The binder covered a surface of a putative acyltransferase from Cyanobacteriota that combined a hydrophobic patch of leucine, isoleucine, methionine and tyrosine side chains, a glycine-rich loop leading into a helix, and a more polar edge.

Target sequence: MPDVIIRIAQIPTEFPAIAAIRKTVFQEEQAVDPLLEFDGKDETSDHLIAYLNHQAVGTARIRYLDQQTAKIERLAVLSVARGQGIGRKMMEKALEVVASYNISEVIIHAQVYIKPLYQTLEFIEVGDIFIEAGIPHIEMRKKLK

Starting minibinder, 85 residues: MVTEEDMRRALRLPEEEAKAFFRRDAIALVRPIIHIESFMPEPDPELREFLEEVKRDARALLRVAVRHGKLSESMERRLRRVLGL

Modelled complex:
Amino acid sequence: MPDVIIRIAQIPTEFPAIAAIRKTVFQEEQAVDPLLEFDGKDETSDHLIAYLNHQAVGTARIRYLDQQTAKIERLAVLSVARGQGIGRKMMEKALEVVASYNISEVIIHAQVYIKPLYQTLEFIEVGDIFIEAGIPHIEMRKKLK
Amino acid sequence: MVTEEDMRRALRLPEEEAKAFFRRDAIALVRPIIHIESFMPEPDPELREFLEEVKRDARALLRVAVRHGKLSESMERRLRRVLGL
């Protein structure tokens, strides 16, 4: 049985592992500009970390925009751990965590191509397409009960 | 989504603009493949159909860009990796 653990990371202790995952997935595989990827908001955010068989393989960042609203971003899973639904499990864990803080709405900025993926999690698109780092995005929101 | 017509139009642009188009759209196709595969448990037919559509567009873009020399070697490698080529 694969051993998958997803939890809030301990910062700063686990941040080197998080940074390594993000560098691999965003900078190396997706050609993301390092200056855009590490934007100075990590120290004030919560981070999820996912372990598969005791190895750090995934992460996501949770920013609290105000007392009722959180943004989930920087979701990454290493290639060796893909195909097992870890990204969905991390998103579900993030929604659970922010709901426990009385957050009532979650925001993502999704690349337009992947909009249908988040629709399966009941996110709803809001507003118009916008360009971020040269690529079309759409804001999507999910209301929490 | 990158159509064949979009790529034909891009090939008529000045060299640097054509290369920018192909790089931008290559990145735009690589990211959803990685993101979907990070989420995807094996037997989701709707998500699988969408992933195959994205990969089909990525393969078409790679073929055109290689034929006309419009992508860097590193970007070609990124596309091939996500496509299993």
């Amino acid at each position: 049985m694969p051993d998958v653990i997803i939890r809030i990371a301990q910062i700063p202790t686990e941040f080197p592992a998080i940074a390594a995952i993000r560098k691999t997935v965003f900078q190396e595989e997706q050609a993301v500009d390092p200056l855009l990827e590490f934007d100075g908001k990590d120290e004030t955010s919560d981070h999820l970390i996912a372990y598969l068989n005791h190895q750090a393989v995934g992460t996501a960042r949770i920013r609290y925009l105000d007392q009722q609203t959180a943004k989930i971003e920087r979701l990454a899973v290493l290639s060796v751990a893909r195909g097992q639904g870890i990204g969905r499990k991390m998103m579900e864990k993030a929604l659970e965590v922010v709901a426990s803080y009385n957050i009532s709405e979650v925001i993502i900025h999704a690349q337009v191509y992947i909009k249908p993926l988040y629709q399966t999690l009941e996110f709803i698109e809001v507003g118009d397409i916008f360009i971020e780092a040269g690529i079309p995005h759409i804001e999507m929101r999910k209301k929490l009960k | 989504m990158v159509t064949e017509e979009d790529m034909r139009r891009a090939l008529r642009l000045p060299e640097e603009e054509a290369k920018a188009f192909f790089r931008r759209d290559a990145i735009a196709l690589v990211r959803p493949i990685i993101h979907i595969e990070s989420f995807m448990p094996e037997p989701d037919p709707e998500l699988r159909e969408f992933l195959e559509e994205v990969k089909r567009d990525a393969r078409a873009l790679l073929r055109v860009a290689v034929r006309h020399g419009k992508l860097s070697e590193s970007m070609e490698r990124r596309l091939r990796r996500v496509l299993g080529l």

All structures and outcomes here were computed rather than measured, so each statement about binding is a prediction from a modelled interface. Each mutant was compared with the reference, the best design up to that point, and only substitutions that improved on it were carried forward.

## Met40His

In the Met40His variant, the predicted interaction with the target was unaffected. The methionine, in the loop after binder helix 2, only grazed target Gly83, Gln84 and Gly85. Histidine also brushed target Arg88 and Leu117, but made no firm contact.

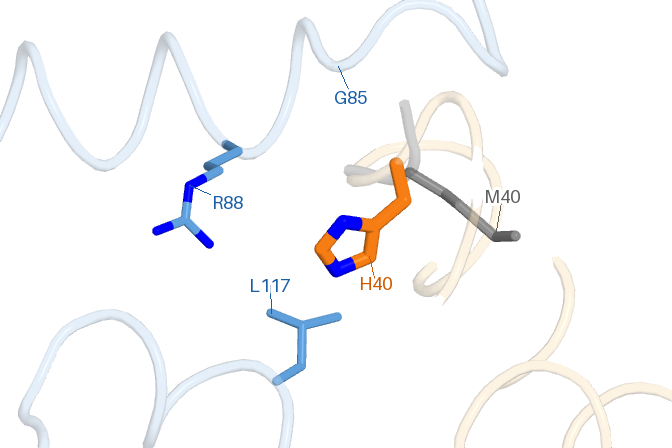
Met40His, with the old side chain in gray, the new one in orange, and target Gly85, Arg88 and Leu117 in blue. These views use one predicted model apiece and draw its polar contacts as dashes; some don't hold up in repeat predictions, and the text doesn't count them.

## Phe39Ile

In the Phe39Ile mutant, predicted recognition of the target was poorer. From helix 2, phenylalanine lay against target Leu75, Gly87, Arg88, Met91, Leu117 and Tyr118. Isoleucine added a backbone hydrogen bond with Arg88 but lost Leu75 and Met91, suggesting that the shorter, branched side chain underfilled this hydrophobic pocket.

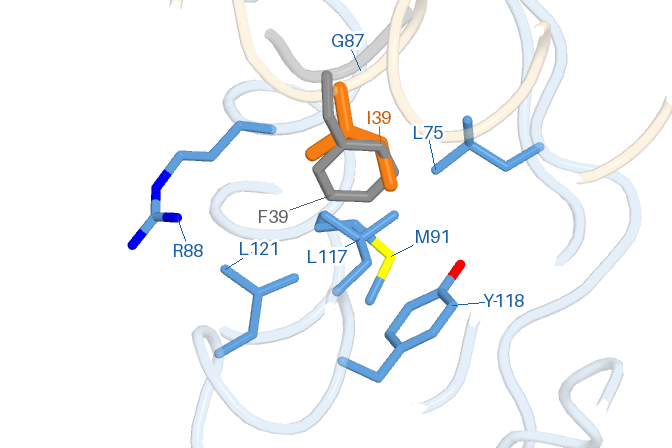
Phe39Ile among target Leu75, Gly87, Arg88, Met91, Leu117, Tyr118 and Leu121.

## Val2Leu

Val2Leu left the design an equally good binder in the prediction. Near the binder's N-terminus, the valine backbone hydrogen-bonded to target Tyr113, whereas leucine only skimmed that residue. The bond apparently contributed little.

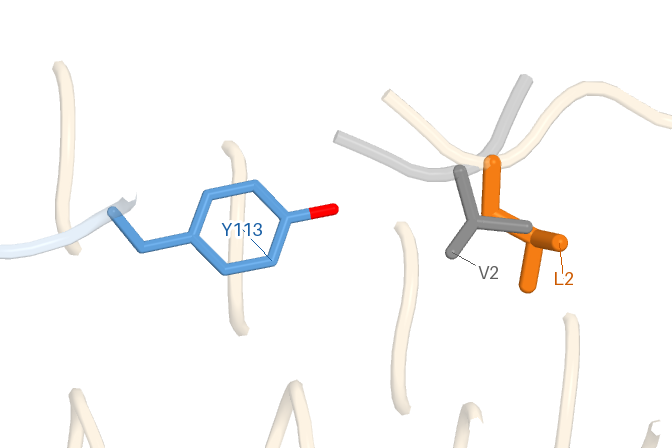
Val2Leu beside target Tyr113.

## Arg24His

The Arg24His substitution was neutral for predicted affinity. Arginine, in helix 2, scarcely reached target Gly134. Histidine rested against that loop residue and hydrogen-bonded to its backbone, but the closer contact brought no evident benefit.

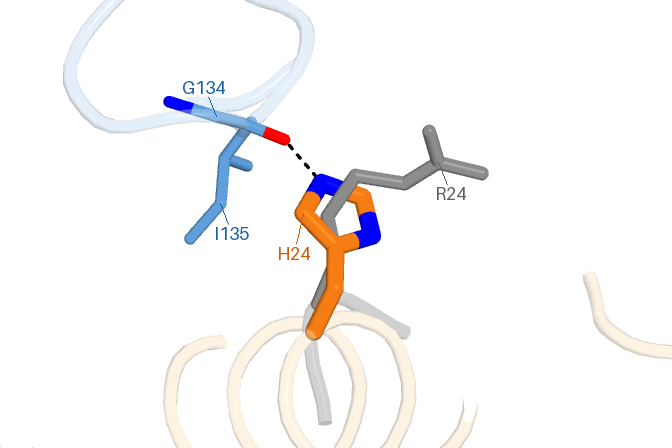
Arg24His near target Gly134 and Ile135.

## His35Gln

His35Gln appeared to improve modelled binding, and this mutant became the reference. The helix 2 histidine had contacted target Leu75, Ile114 and Tyr118, hydrogen-bonding to the tyrosine. Glutamine kept that bond and the Ile114 packing. Elsewhere, binder Met40 gained backbone hydrogen bonds with target Gln84 and Gly85, and binder Glu42 formed a salt bridge with target Arg88. The flexible amide may have satisfied the tyrosine while letting the following loop settle closer.

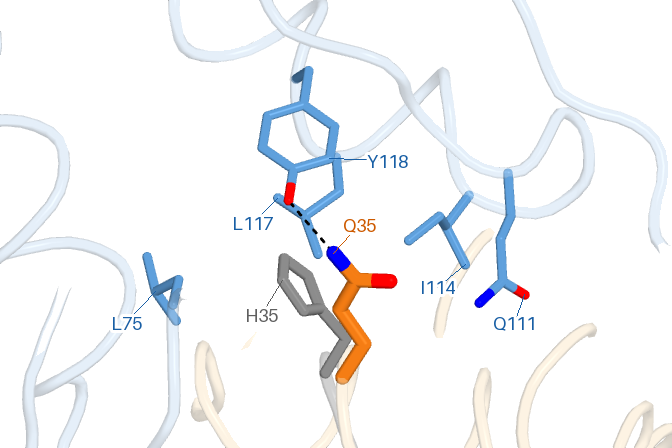
His35Gln with target Leu75, Gln111, Ile114, Leu117 and Tyr118.

## Arg23Trp

For Arg23Trp, predicted affinity declined from the reference. The helix 2 arginine had hardly touched target Ala31. Tryptophan packed against it, but binder Gln35 lost its hydrogen bond to target Tyr118. The bulky ring may have shifted the helix, trading a central bond for peripheral packing.

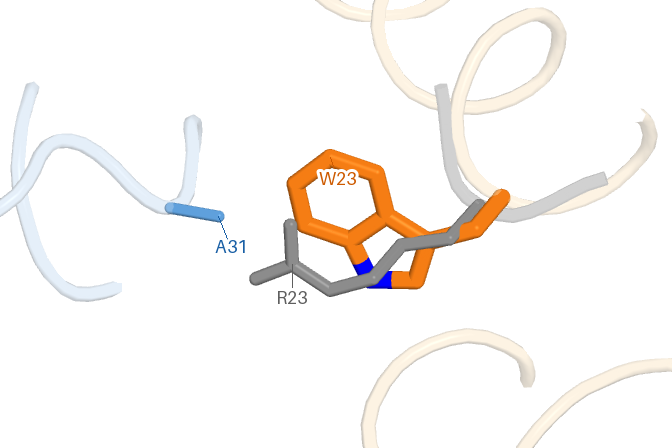
Arg23Trp beside target Ala31.

## Leu47Met

With Leu47Met, the computed interaction was unchanged. Leucine in helix 3 lay against target Pro116 and Leu117, while methionine retained only Leu117. Either hydrophobic side chain seemed adequate here.

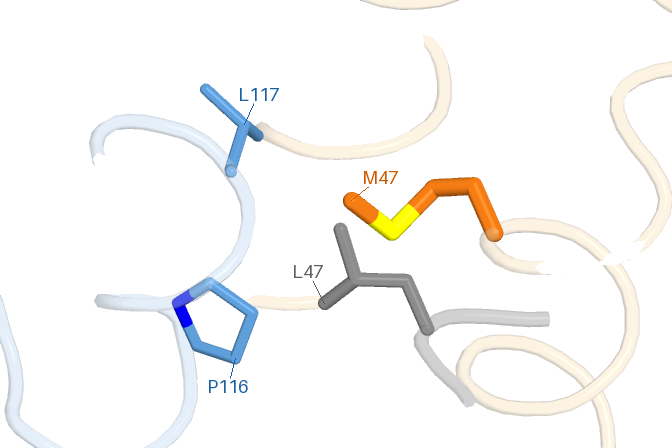
Leu47Met with target Pro116 and Leu117.

## Pro32Met

In the Pro32Met mutant, predicted recognition was better, and the substitution joined His35Gln in the reference. Proline in the preceding reference had made only glancing contact with target Gln111 and Ile114, whereas methionine packed against Tyr113 and Ile114. Its longer nonpolar side chain probably covered this patch better, and removing a proline may also have steadied helix 2.

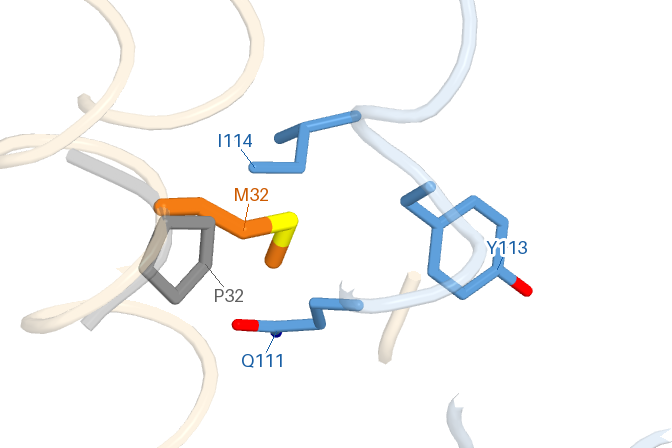
Pro32Met with target Gln111, Tyr113 and Ile114.

## Met40Gly

Met40Gly made the design a stronger predicted binder and was carried forward. In the preceding reference, the methionine backbone hydrogen-bonded with target Gly85; glycine bonded with Gln84 as well, and binder Leu47 gained contact with target Pro116. Since histidine had made no difference here, albeit in an earlier background, glycine's backbone freedom plausibly helped the loop fit the target.

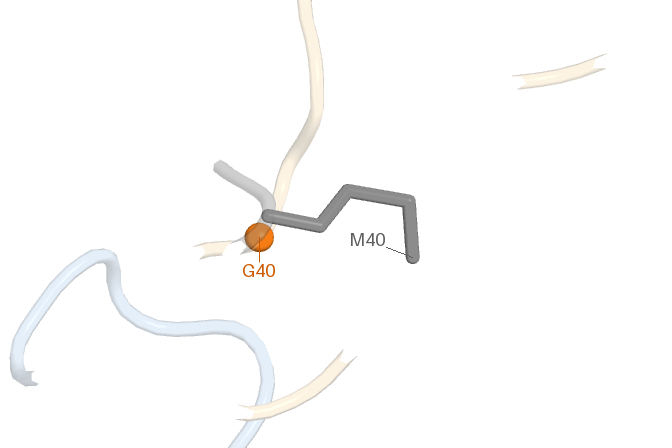
Met40Gly, with no target residue close enough to be drawn.

## Arg31Val

The Arg31Val substitution was neutral with respect to computed affinity. Arginine in helix 2 lay against target Gln30 and hydrogen-bonded to its backbone. Valine gave up the bond but contacted both Gln30 and Gln111, so nonpolar packing seemed sufficient.

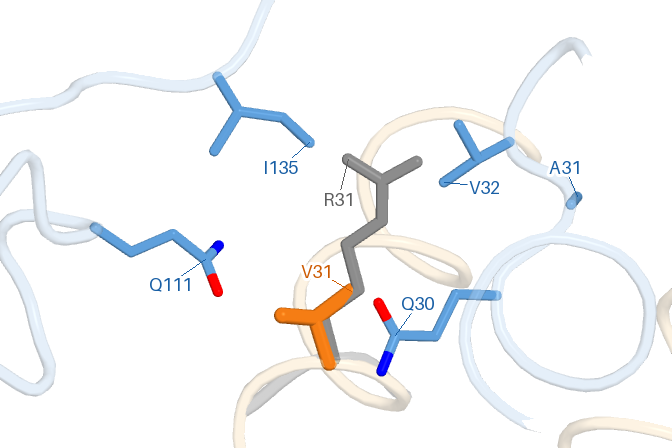
Arg31Val among target Gln30, Ala31, Val32, Gln111 and Ile135.

## Met32Tyr

Met32Tyr appeared to impair modelled binding. Tyrosine kept methionine's contacts with target Tyr113 and Ile114 and added Gln111, while binder Arg31 gained contact with target Ile135. These contacts did not explain the decline, though a rigid ring with a polar hydroxyl may have fitted less comfortably than pliable methionine.

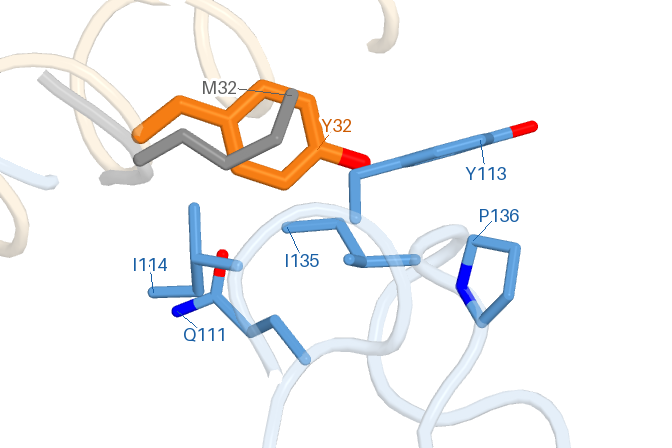
Met32Tyr with target Gln111, Tyr113, Ile114, Ile135 and Pro136.

## Met1Leu

For Met1Leu, predicted affinity did not depart from the reference. The binder's first residue still leaned on target Tyr113 but lost its backbone hydrogen bond to it. As at position 2, that bond seemed dispensable.

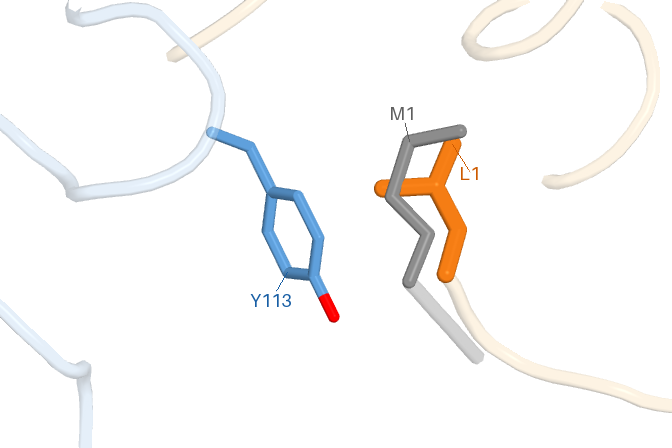
Met1Leu beside target Tyr113.

## Phe50Leu

With Phe50Leu, the modelled interaction was unaffected. Phenylalanine in helix 3 contacted target Tyr113, and leucine reached Ile114 too. Binder Met32 and Leu47 gained contacts with target Gln111 and Thr120, respectively, while Tyr113 gained a hydrogen bond with binder Glu53 and lost its bond with binder Met1. These adjustments may have offset removal of the ring.

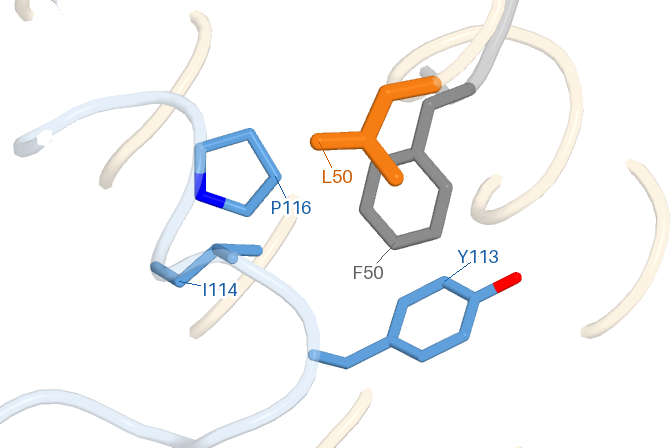
Phe50Leu with target Tyr113, Ile114 and Pro116.

## Arg23Leu

In the Arg23Leu mutant, predicted recognition was intact. Arginine had grazed target Ala31; leucine made no steady target contact, and binder Ile27 lost its packing against Ala31. Taken with the tryptophan result, this suggested that position 23 contributed little but could interfere when very bulky.

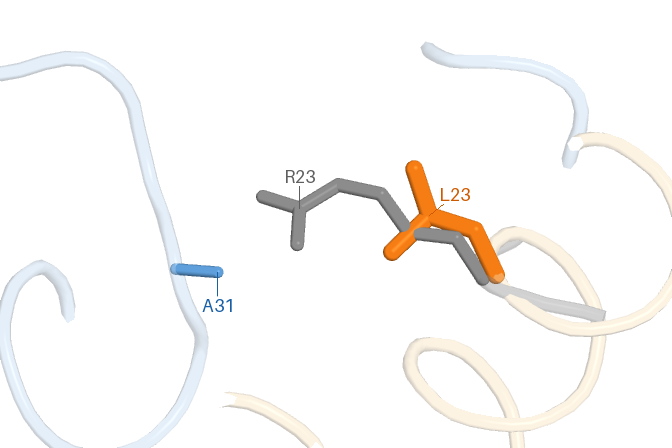
Arg23Leu with target Ala31.

## Arg31Met

Arg31Met left an equally good predicted binder. Like valine, methionine lost arginine's hydrogen bond to the backbone of target Gln30 and lay against Gln30 and Gln111. A positive charge again appeared unnecessary here.

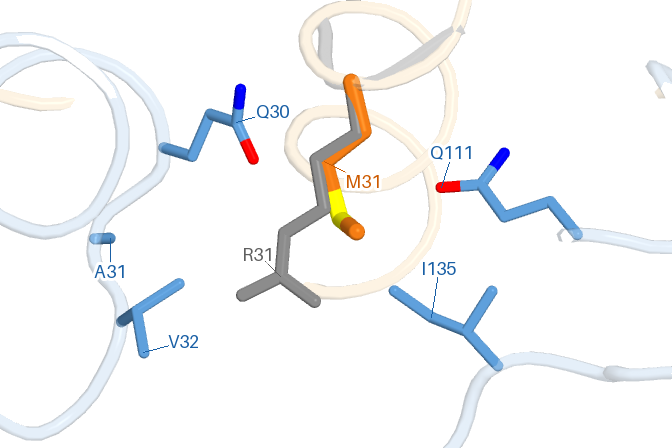
Arg31Met among target Gln30, Ala31, Val32, Gln111 and Ile135.

## Glu42Gln

The Glu42Gln substitution was neutral for predicted affinity. In the binder loop, glutamate's salt bridge with target Arg88 gave way to a hydrogen bond from glutamine. An uncharged polar partner apparently served about as well.

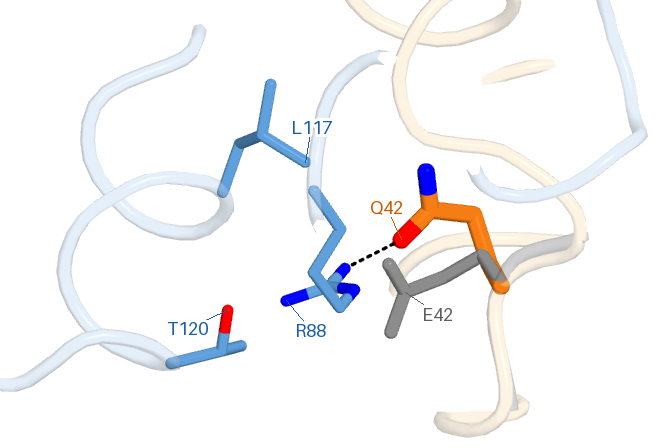
Glu42Gln with target Arg88, Leu117 and Thr120.

## What the predictions favored

The best design carried His35Gln/Pro32Met/Met40Gly. It was predicted to bind far better than the start, with a confidently modelled interface.

Final sequence: MVTEEDMRRALRLPEEEAKAFFRRDAIALVRMIIQIESFGPEPDPELREFLEEVKRDARALLRVAVRHGKLSESMERRLRRVLGL

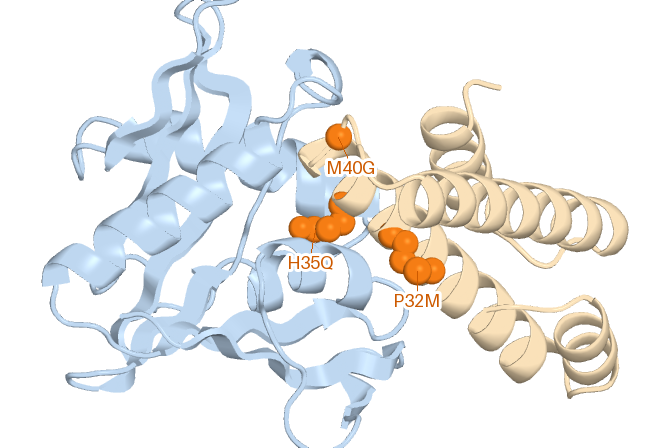
The final complex, with the target in pale blue, the binder in pale orange, and side chains that differ from the start as orange spheres.

Binder helix 2 and the following loop carried most of the interface. The predictions favored phenylalanine at position 39, reaching target Leu75 and Met91; a flexible hydrophobic side chain at 32, covering target Tyr113 and Ile114; and glutamine at 35, hydrogen-bonded to target Tyr118. They also favored glycine at 40, which joined binder Glu37 and Ser38 in backbone hydrogen bonds along the target's glycine-rich stretch from Gly83 to Gly87.

Binder position 42 accepted either an acid or an amide opposite target Arg88, and positions 1, 2, 24, 31, 47 and 50 tolerated the substitutions tried. The choices to avoid, according to the predictions, were a smaller branched side chain at 39, proline or tyrosine at 32, and tryptophan at 23.